# Mutating a minibinder against a bacterial Cro/CI family transcriptional regulator

Target sequence: MIKIQLNELLEKQGRTMYWLAKQSGVRYATIFNLCKQDASKLRLSTIDQICKALGCQPGDLLIYLPDDKQIAKPKSKIKSEKE

Starting binder sequence: GEEEEAEGESEEDRMDDKFMEAVVEMAAELSVEEIVRRAEELAARIGRAFARDVVRYIRERGEEFKRFWAPRD

The predicted pose of the binder on its target:
């Protein structure tokens, strides 16, 4: 799965979703969907806008997590073997 | 294909964005309870799943919603 680290990046910089929308030009609805981990319509141009605003790389925003290593809960080692 | 990718904003996408923008503007001035009440009324009129998801998110987050979404500058 792909994890979207938008909340984490904004918290580290002390910024709000409002600020991000204004700085990046990304629509509020798009930002809300990303907060909900929904990247089904995420465009590369949107990633570009966000990375410019945050001063980060795409790999800071989007992290690939293999299905056998989910991070949602700390039961990690056992879960990786069940895949 | 470019029409769907380059100009793929649907009327539904515009409605969802307008709804979220309105909620964000409410967050600048209103209490969480007032935001929820008004957002629920708007969501009922629009009938969009997105709008109901936003209301649920606000109810779950409470004052944290205002911290992350309300204008600060």
């Amino acid at each position: 799965m792909i994890k979207i680290q938008l909340n984490e990046l904004l918290e580290k910089q002390g910024r709000t979703m409002y600020w991000l929308a204004k700085q990046s030009g990304v629509r509020y609805a798009t930002i809300f969907n990303l907060c909900k981990q929904d990247a089904s319509k995420l465009r590369l141009s949107t990633i570009d806008q966000i990375c410019k605003a945050l001063g980060c790389q795409p790999g800071d925003l989007l992290i690939y997590l293999p299905d056998d290593k989910q991070i949602a809960k700390p039961k990690s080692k056992i879960k990786s073997e069940k895949e | 294909g470019e029409e769907e990718e380059a100009e793929g904003e649907s009327e539904e996408d515009r409605m969802d964005d307008k709804f979220m923008e309105a909620v964000v503007e409410m967050a600048a001035e209103l209490s969480v309870e007032e935001i929820v009440r008004r957002a629920e009324e708007l969501a009922a009129r629009i009938g969009r799943a997105f709008a109901r998801d936003v209301v649920r998110y606000i109810r779950e987050r409470g004052e944290e919603f205002k911290r992350f979404w309300a204008p600060r500058d």

However plausible, the structures and binding effects described here were computed, not measured.

## Glutamate 4 to serine

I'd call glutamate 4 to serine neutral for predicted binding. Neither residue made a lasting contact with the target from this binder loop, so there was probably little to gain or lose. The starting design was kept.

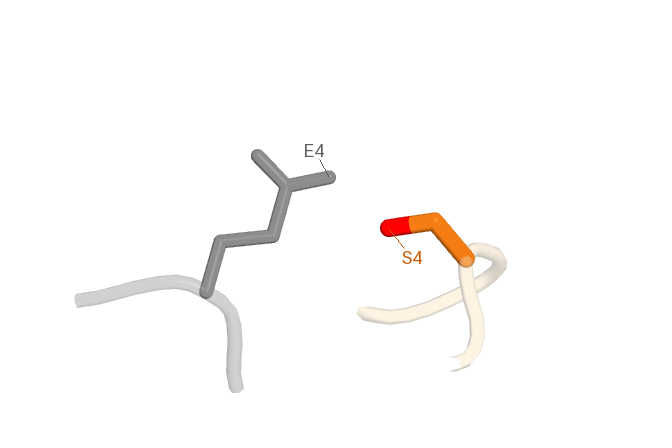
Glutamate 4 to serine, with the old binder overlaid on the new pose, the old side chain gray and the new orange; target residues, otherwise blue, are too distant to appear. Only one of the repeated predictions is pictured each time, with dashes for its possible hydrogen bonds; some don't hold up in repeat predictions, and the text doesn't count them.

## Tryptophan 69 to phenylalanine

The tryptophan 69 to phenylalanine mutant was predicted to lose affinity. In the binder's fourth helix, Trp69 had nestled against the target's Met17, Ile31, Phe32 and Cys35. The smaller ring reached only Met17 and Phe32, suggesting that this hydrophobic patch needed tryptophan's bulk. The salt bridge from binder Asp13 to target Lys41 also disappeared. Trp69 stayed.

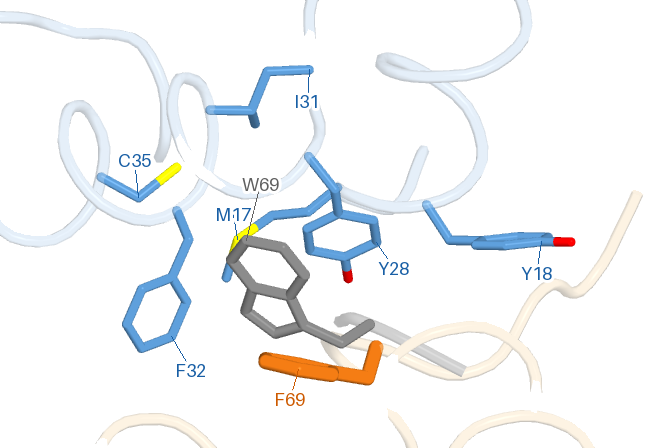
Tryptophan 69 to phenylalanine, among target Met17, Tyr18, Tyr28, Ile31, Phe32 and Cys35.

## Aspartate 17 to glutamate

Following aspartate 17 to glutamate, computed affinity increased over the starting design. From the binder's first helix, both residues touched target Arg27 and hydrogen-bonded to the backbone of Tyr28 and Ala29, but glutamate leaned against Tyr28 instead of Ala29.

Elsewhere, binder Val24 reached target Tyr18, binder Phe68 gained a backbone hydrogen bond with that tyrosine, and binder Trp69 met target Tyr28. The extra methylene may have let the binder settle more snugly while keeping its polar anchor. This mutant became the best design so far.

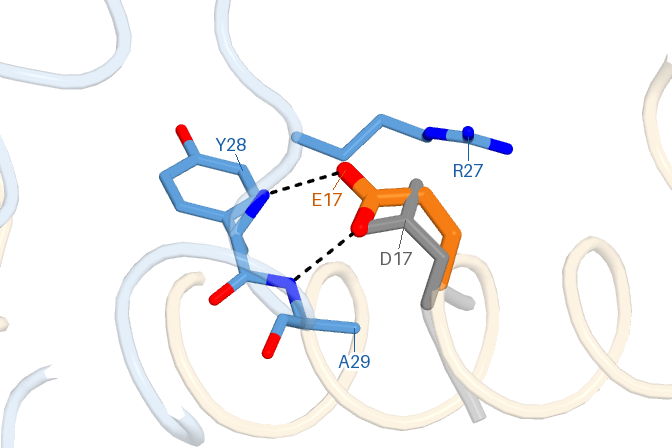
Aspartate 17 to glutamate, beside target Arg27, Tyr28 and Ala29.

## Glutamate 17 to glutamine and arginine 72 to leucine

With glutamate 17 to glutamine and arginine 72 to leucine in place, modelled binding was weaker than for the best design so far. Binder Gln17 preserved glutamate's contacts, and loop position 72 had no stable contact before or after, so the contacts did not explain the loss. Removing a negative charge near target Arg27 may have mattered, but neither mutation was tested alone. Both were dropped.

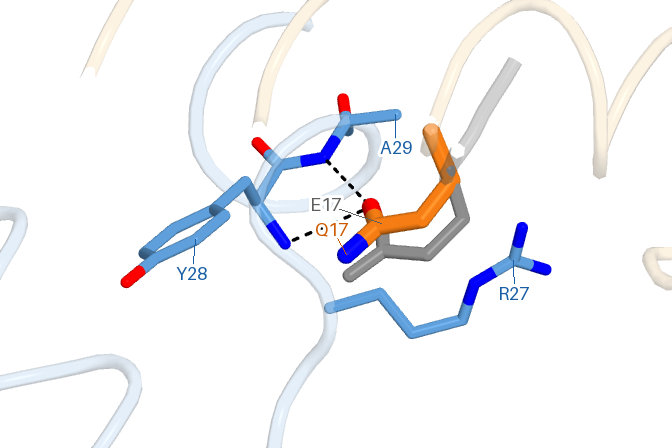
Glutamate 17 to glutamine, beside target Arg27, Tyr28 and Ala29.

## Glutamate 17 to arginine

I'd call glutamate 17 to arginine a loser for predicted binding. Arginine still rested against target Tyr28 but gave up the Arg27 contact and the hydrogen bonds to the target backbone. Unlike a carboxylate, its side chain cannot accept hydrogen bonds from backbone amides, and it probably repelled Arg27. Binder Asp13 also switched its salt bridge from target Lys41 to Arg27, which lost its bridge to binder Glu9. Glu17 was retained.

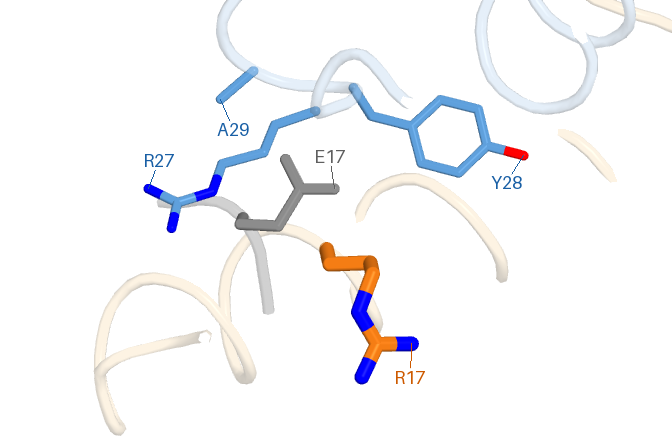
Glutamate 17 to arginine, with target Arg27, Tyr28 and Ala29.

## Glutamate 17 to arginine and arginine 67 to tyrosine

The mutant combining glutamate 17 to arginine with arginine 67 to tyrosine was expected to lose affinity. In the binder's fourth helix, Arg67 had only grazed target Thr16, whereas Tyr67 lay against target Glu11 and hydrogen-bonded to it. However, binder Arg17 again lacked the bonds to the target backbone, and the new contact apparently could not compensate. Neither mutation was kept.

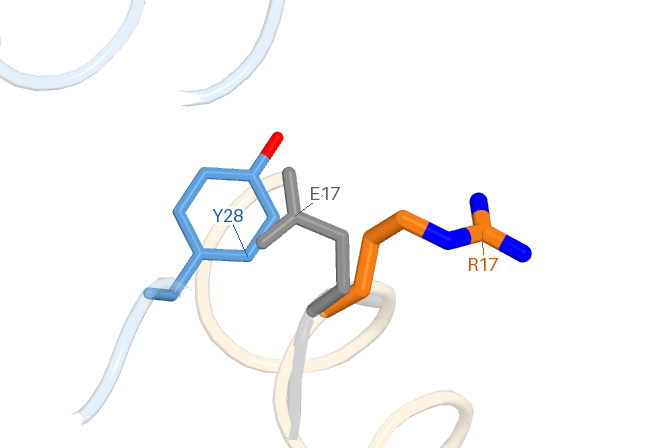
Glutamate 17 to arginine near target Tyr28, with the old binder overlaid on the new pose.

## Glutamate 17 to arginine and methionine 20 to proline

Following glutamate 17 to arginine and methionine 20 to proline, predicted affinity fell far below that of the best design so far. Binder Met20 had covered target Tyr28, Ala29 and Phe32, but the mutant could not be placed reliably, leaving its contacts unknown. Proline lacks the amide hydrogen that helical bonding requires, so it may have distorted the first helix, adding to the cost of Arg17. Both were discarded.

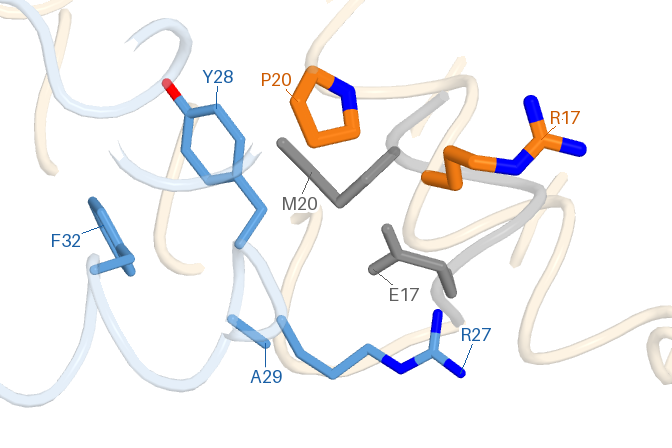
Methionine 20 to proline and glutamate 17 to arginine, with target Arg27, Tyr28, Ala29 and Phe32.

## Glutamate 9 to arginine and valine 54 to histidine

With glutamate 9 to arginine and valine 54 to histidine, computed binding was far weaker. The binder's loop residue Glu9 had formed a salt bridge with target Arg27, while Val54, in its third helix, had touched target Phe32. No trustworthy arrangement emerged for the mutant. Reversing a paired charge or putting a larger, polar ring into a hydrophobic contact could each have been responsible. Neither was carried forward.

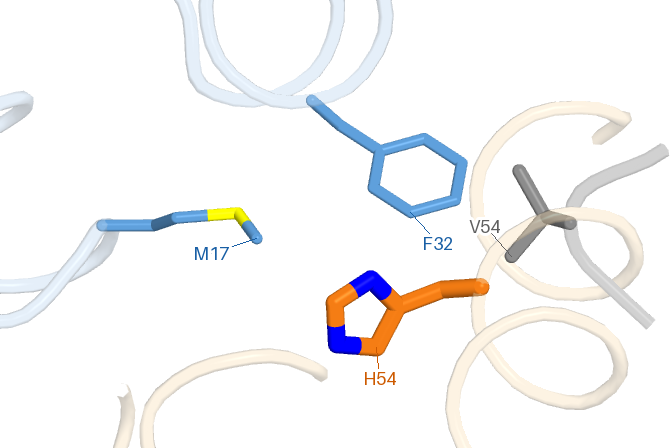
Valine 54 to histidine, near target Met17 and Phe32.

## Glutamate 21 to proline and phenylalanine 68 to tryptophan

I'd call glutamate 21 to proline with phenylalanine 68 to tryptophan a losing pair for modelled binding. Binder Pro21 still touched target Tyr28. In the binder's fourth helix, Trp68 spread over target Asn7, Glu11 and Met17, keeping the backbone hydrogen bond with Met17 but not that with Tyr18.

Binder Glu9 and Asp13 lost their salt bridges, and Glu17 its bond to target Tyr28. A proline-strained first helix or the larger ring might have shifted the binder. The pair was rejected.

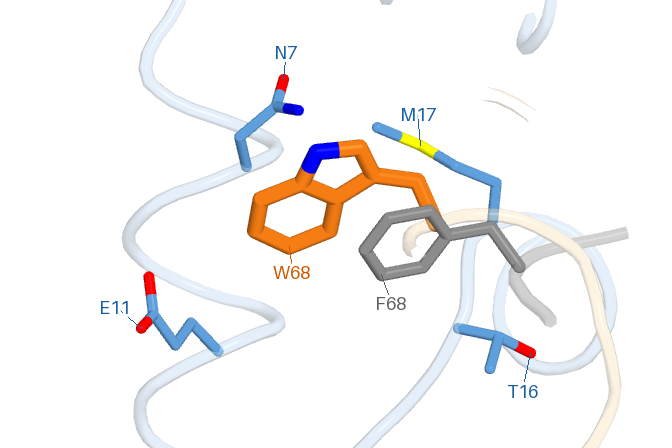
Phenylalanine 68 to tryptophan, with target Asn7, Glu11, Thr16 and Met17.

## Glutamate 3 to serine and glutamate 21 to alanine

The mutant carrying glutamate 3 to serine and glutamate 21 to alanine was predicted to gain affinity. Binder loop position 3, previously without a regular partner, now brushed target Arg27. Binder Ala21 kept the contact with target Tyr28, while binder Met20 lost target Ala29.

These small shifts did not explain the gain. Alanine favors helices and may have suited the neighboring aromatic ring better than a charged group, but the credit could not be divided. With both mutations, this became the best design so far.

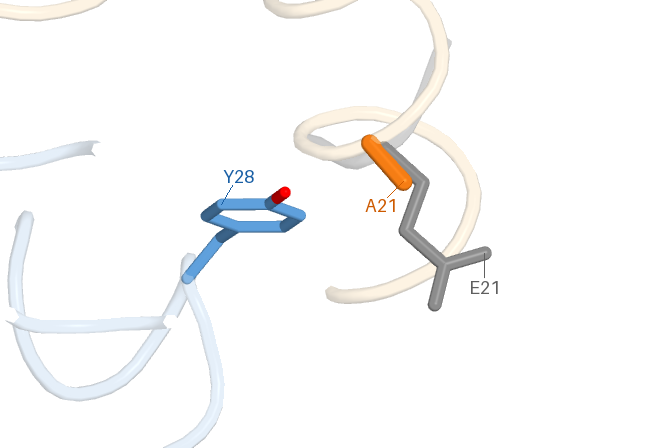
Glutamate 21 to alanine, beside target Tyr28.

## Glutamate 5 to aspartate and phenylalanine 68 to lysine

Following glutamate 5 to aspartate and phenylalanine 68 to lysine, computed affinity was roughly maintained. Binder loop position 5 had no persistent contact either way. Binder Lys68 replaced the ring's contact with target Glu11 by a salt bridge and hydrogen-bonded to Asn7, preserving the backbone bonds with Met17 and Tyr18. The new polar interactions may only have repaid the cost of shedding water and losing the ring. The best design so far was unchanged.

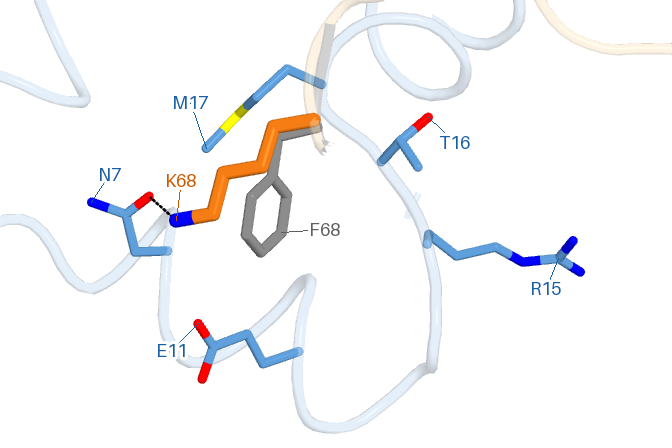
Phenylalanine 68 to lysine, with target Asn7, Glu11, Arg15, Thr16 and Met17.

## Tyrosine 57 to phenylalanine and alanine 70 to tyrosine

With tyrosine 57 to phenylalanine and alanine 70 to tyrosine in place, predicted binding was much weaker. Without its hydroxyl, residue 57 in the binder's third helix kept target Phe32 but lost Cys35. In the binder's last loop, Tyr70 pressed against target Tyr18, which alanine had only skimmed, and binder Val24 and Pro71 lost hold of that ring. Crowding there, the missing hydroxyl, or both may have hurt. Neither mutation was kept.

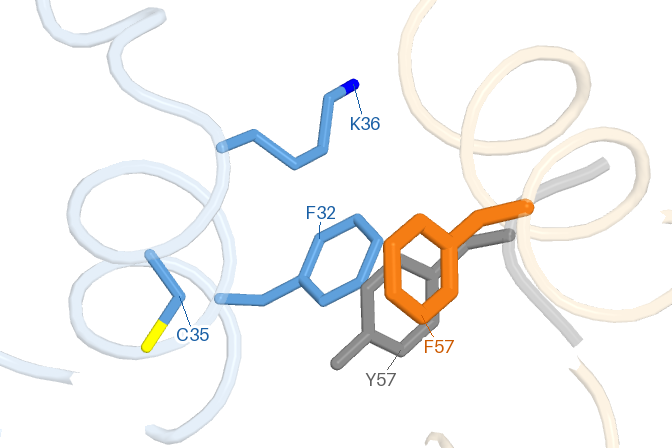
Tyrosine 57 to phenylalanine, with target Phe32, Cys35 and Lys36.

## Glutamate 4 to serine and arginine 72 to proline

I'd call glutamate 4 to serine with arginine 72 to proline a winner for predicted binding. Binder Glu4 had by now come to lie against target Arg27, a contact serine gave up. Binder Pro72 settled against target Tyr18, which arginine had scarcely reached, and may also have stiffened its loop. The earlier neutral result for Ser4 pointed toward proline as the contributor, although that test used a different background. Both mutations joined the best design so far.

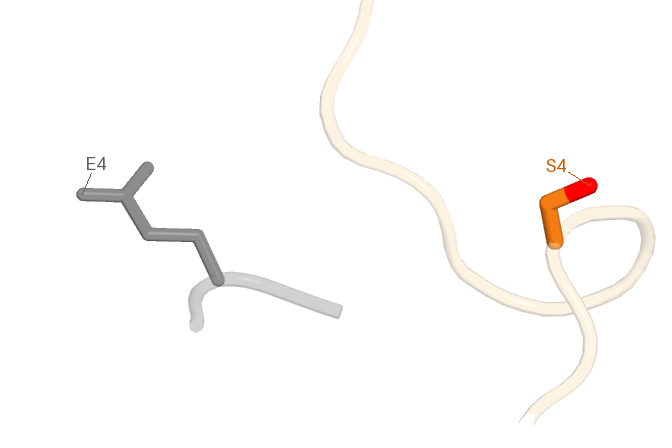
Glutamate 4 to serine, with the old binder overlaid on the new pose and no target residue near enough to draw.

## Alanine 70 to leucine

The alanine 70 to leucine mutant was predicted to lose a great deal of affinity. Binder Leu70 gained a backbone hydrogen bond to target Thr16, but target Tyr18, which alanine had lightly touched, lost both its backbone bond with binder Phe68 and its contact with binder Pro72. As with tyrosine here, bulk seemed to disturb the neighbors around Tyr18, and this time the mutation stood alone. Ala70 stayed.

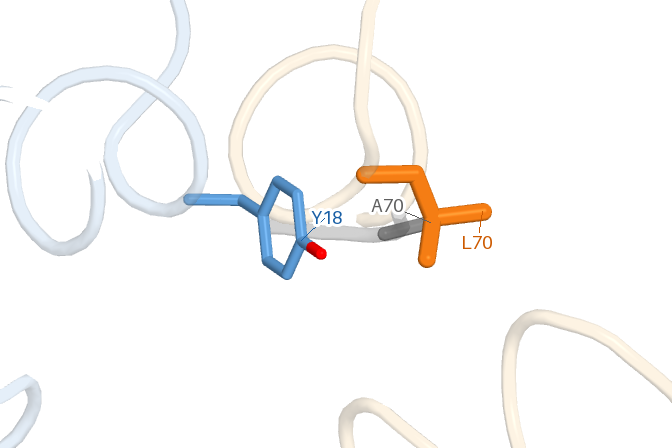
Alanine 70 to leucine, beside target Tyr18.

## Aspartate 13 to serine and phenylalanine 50 to isoleucine

Following aspartate 13 to serine and phenylalanine 50 to isoleucine, modelled affinity decreased sharply. In the binder's first helix, Ser13 traded the salt bridge with target Lys41 for a glancing contact with Arg27, and binder Glu9 let go of that arginine. In the third helix, binder Ile50 kept target Ala29 and Phe32 but missed Asn33. Lost charge pairing and a smaller hydrophobic surface could both have contributed. The pair was dropped.

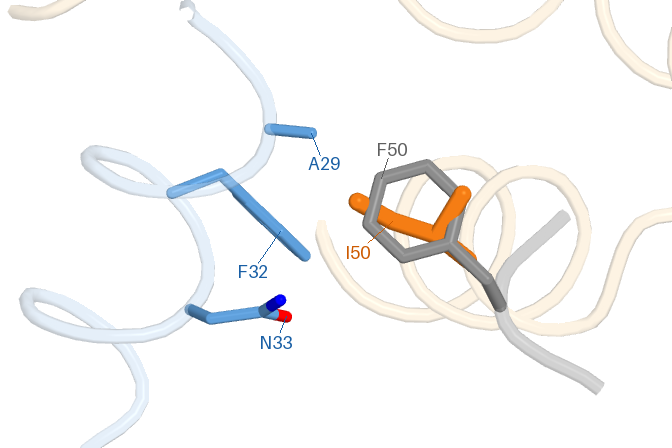
Phenylalanine 50 to isoleucine, with target Ala29, Phe32 and Asn33.

## Methionine 20 to threonine and alanine 21 to tyrosine

With methionine 20 to threonine and alanine 21 to tyrosine, expected binding was far weaker than for the best design so far. The shorter binder Thr20 kept target Tyr28 but lost Ala29 and Phe32, while binder Tyr21 left target Tyr28 for Tyr18 and Lys22.

Binder Tyr57 lost target Cys35 and Lys36, and binder Trp69 lost target Ile31. New polar contacts, including a salt bridge from binder Asp53 to target Lys36, apparently could not offset the looser hydrophobic center. Neither mutation was kept.

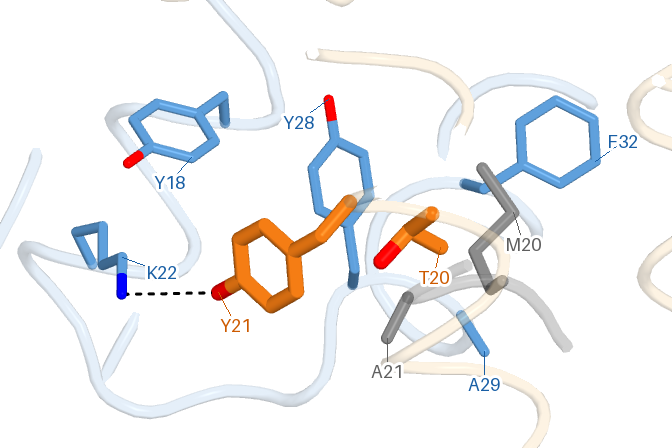
Methionine 20 to threonine and alanine 21 to tyrosine, with target Tyr18, Lys22, Tyr28, Ala29 and Phe32.

## The final design and what the target favors

The overall best design combined glutamate 3 to serine, glutamate 4 to serine, aspartate 17 to glutamate, glutamate 21 to alanine and arginine 72 to proline. Its interface was modelled with confidence, and its predicted binding was far better than at the start.

Final binder sequence: GESSEAEGESEEDRMDEKFMAAVVEMAAELSVEEIVRRAEELAARIGRAFARDVVRYIRERGEEFKRFWAPPD

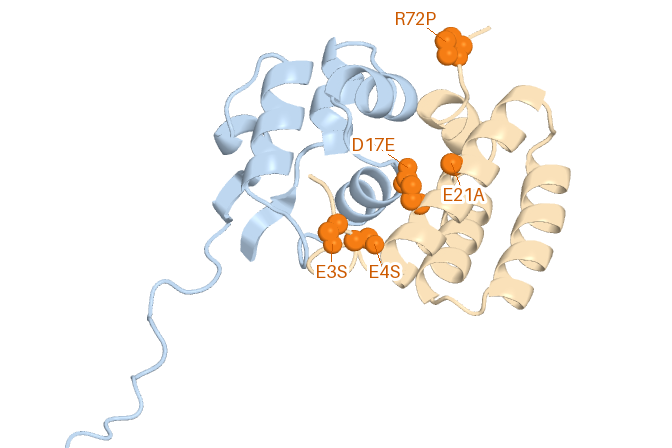
The final complex, with the target pale blue, the binder pale orange and the side chains that differ from the start as orange spheres.

The predictions favored hydrophobic cover for the target's Met17, Tyr28, Ala29, Ile31 and Phe32, supplied by binder Met20, Val24, Phe50, Val54, Tyr57 and Trp69. The case for a large side chain was clearest at Trp69, which was tested alone.

They also favored acidic binder residues nearby: Glu9 paired with target Arg27, Asp13 with target Lys41, and Glu17 with the target backbone at Tyr28 and Ala29. Around target Tyr18, they favored a small binder Ala70 followed by Pro71 and Pro72. Binder position 68 tolerated phenylalanine or lysine with its backbone hydrogen bonds intact, and alanine suited position 21.

By these predictions, the binder changes to avoid were arginine at 17, a smaller ring at 69 and bulk at 70. Paired mutations argued less directly against proline in the first helix, removing the acids at 9 and 13, and trimming the side chains around target Phe32 or making them more polar.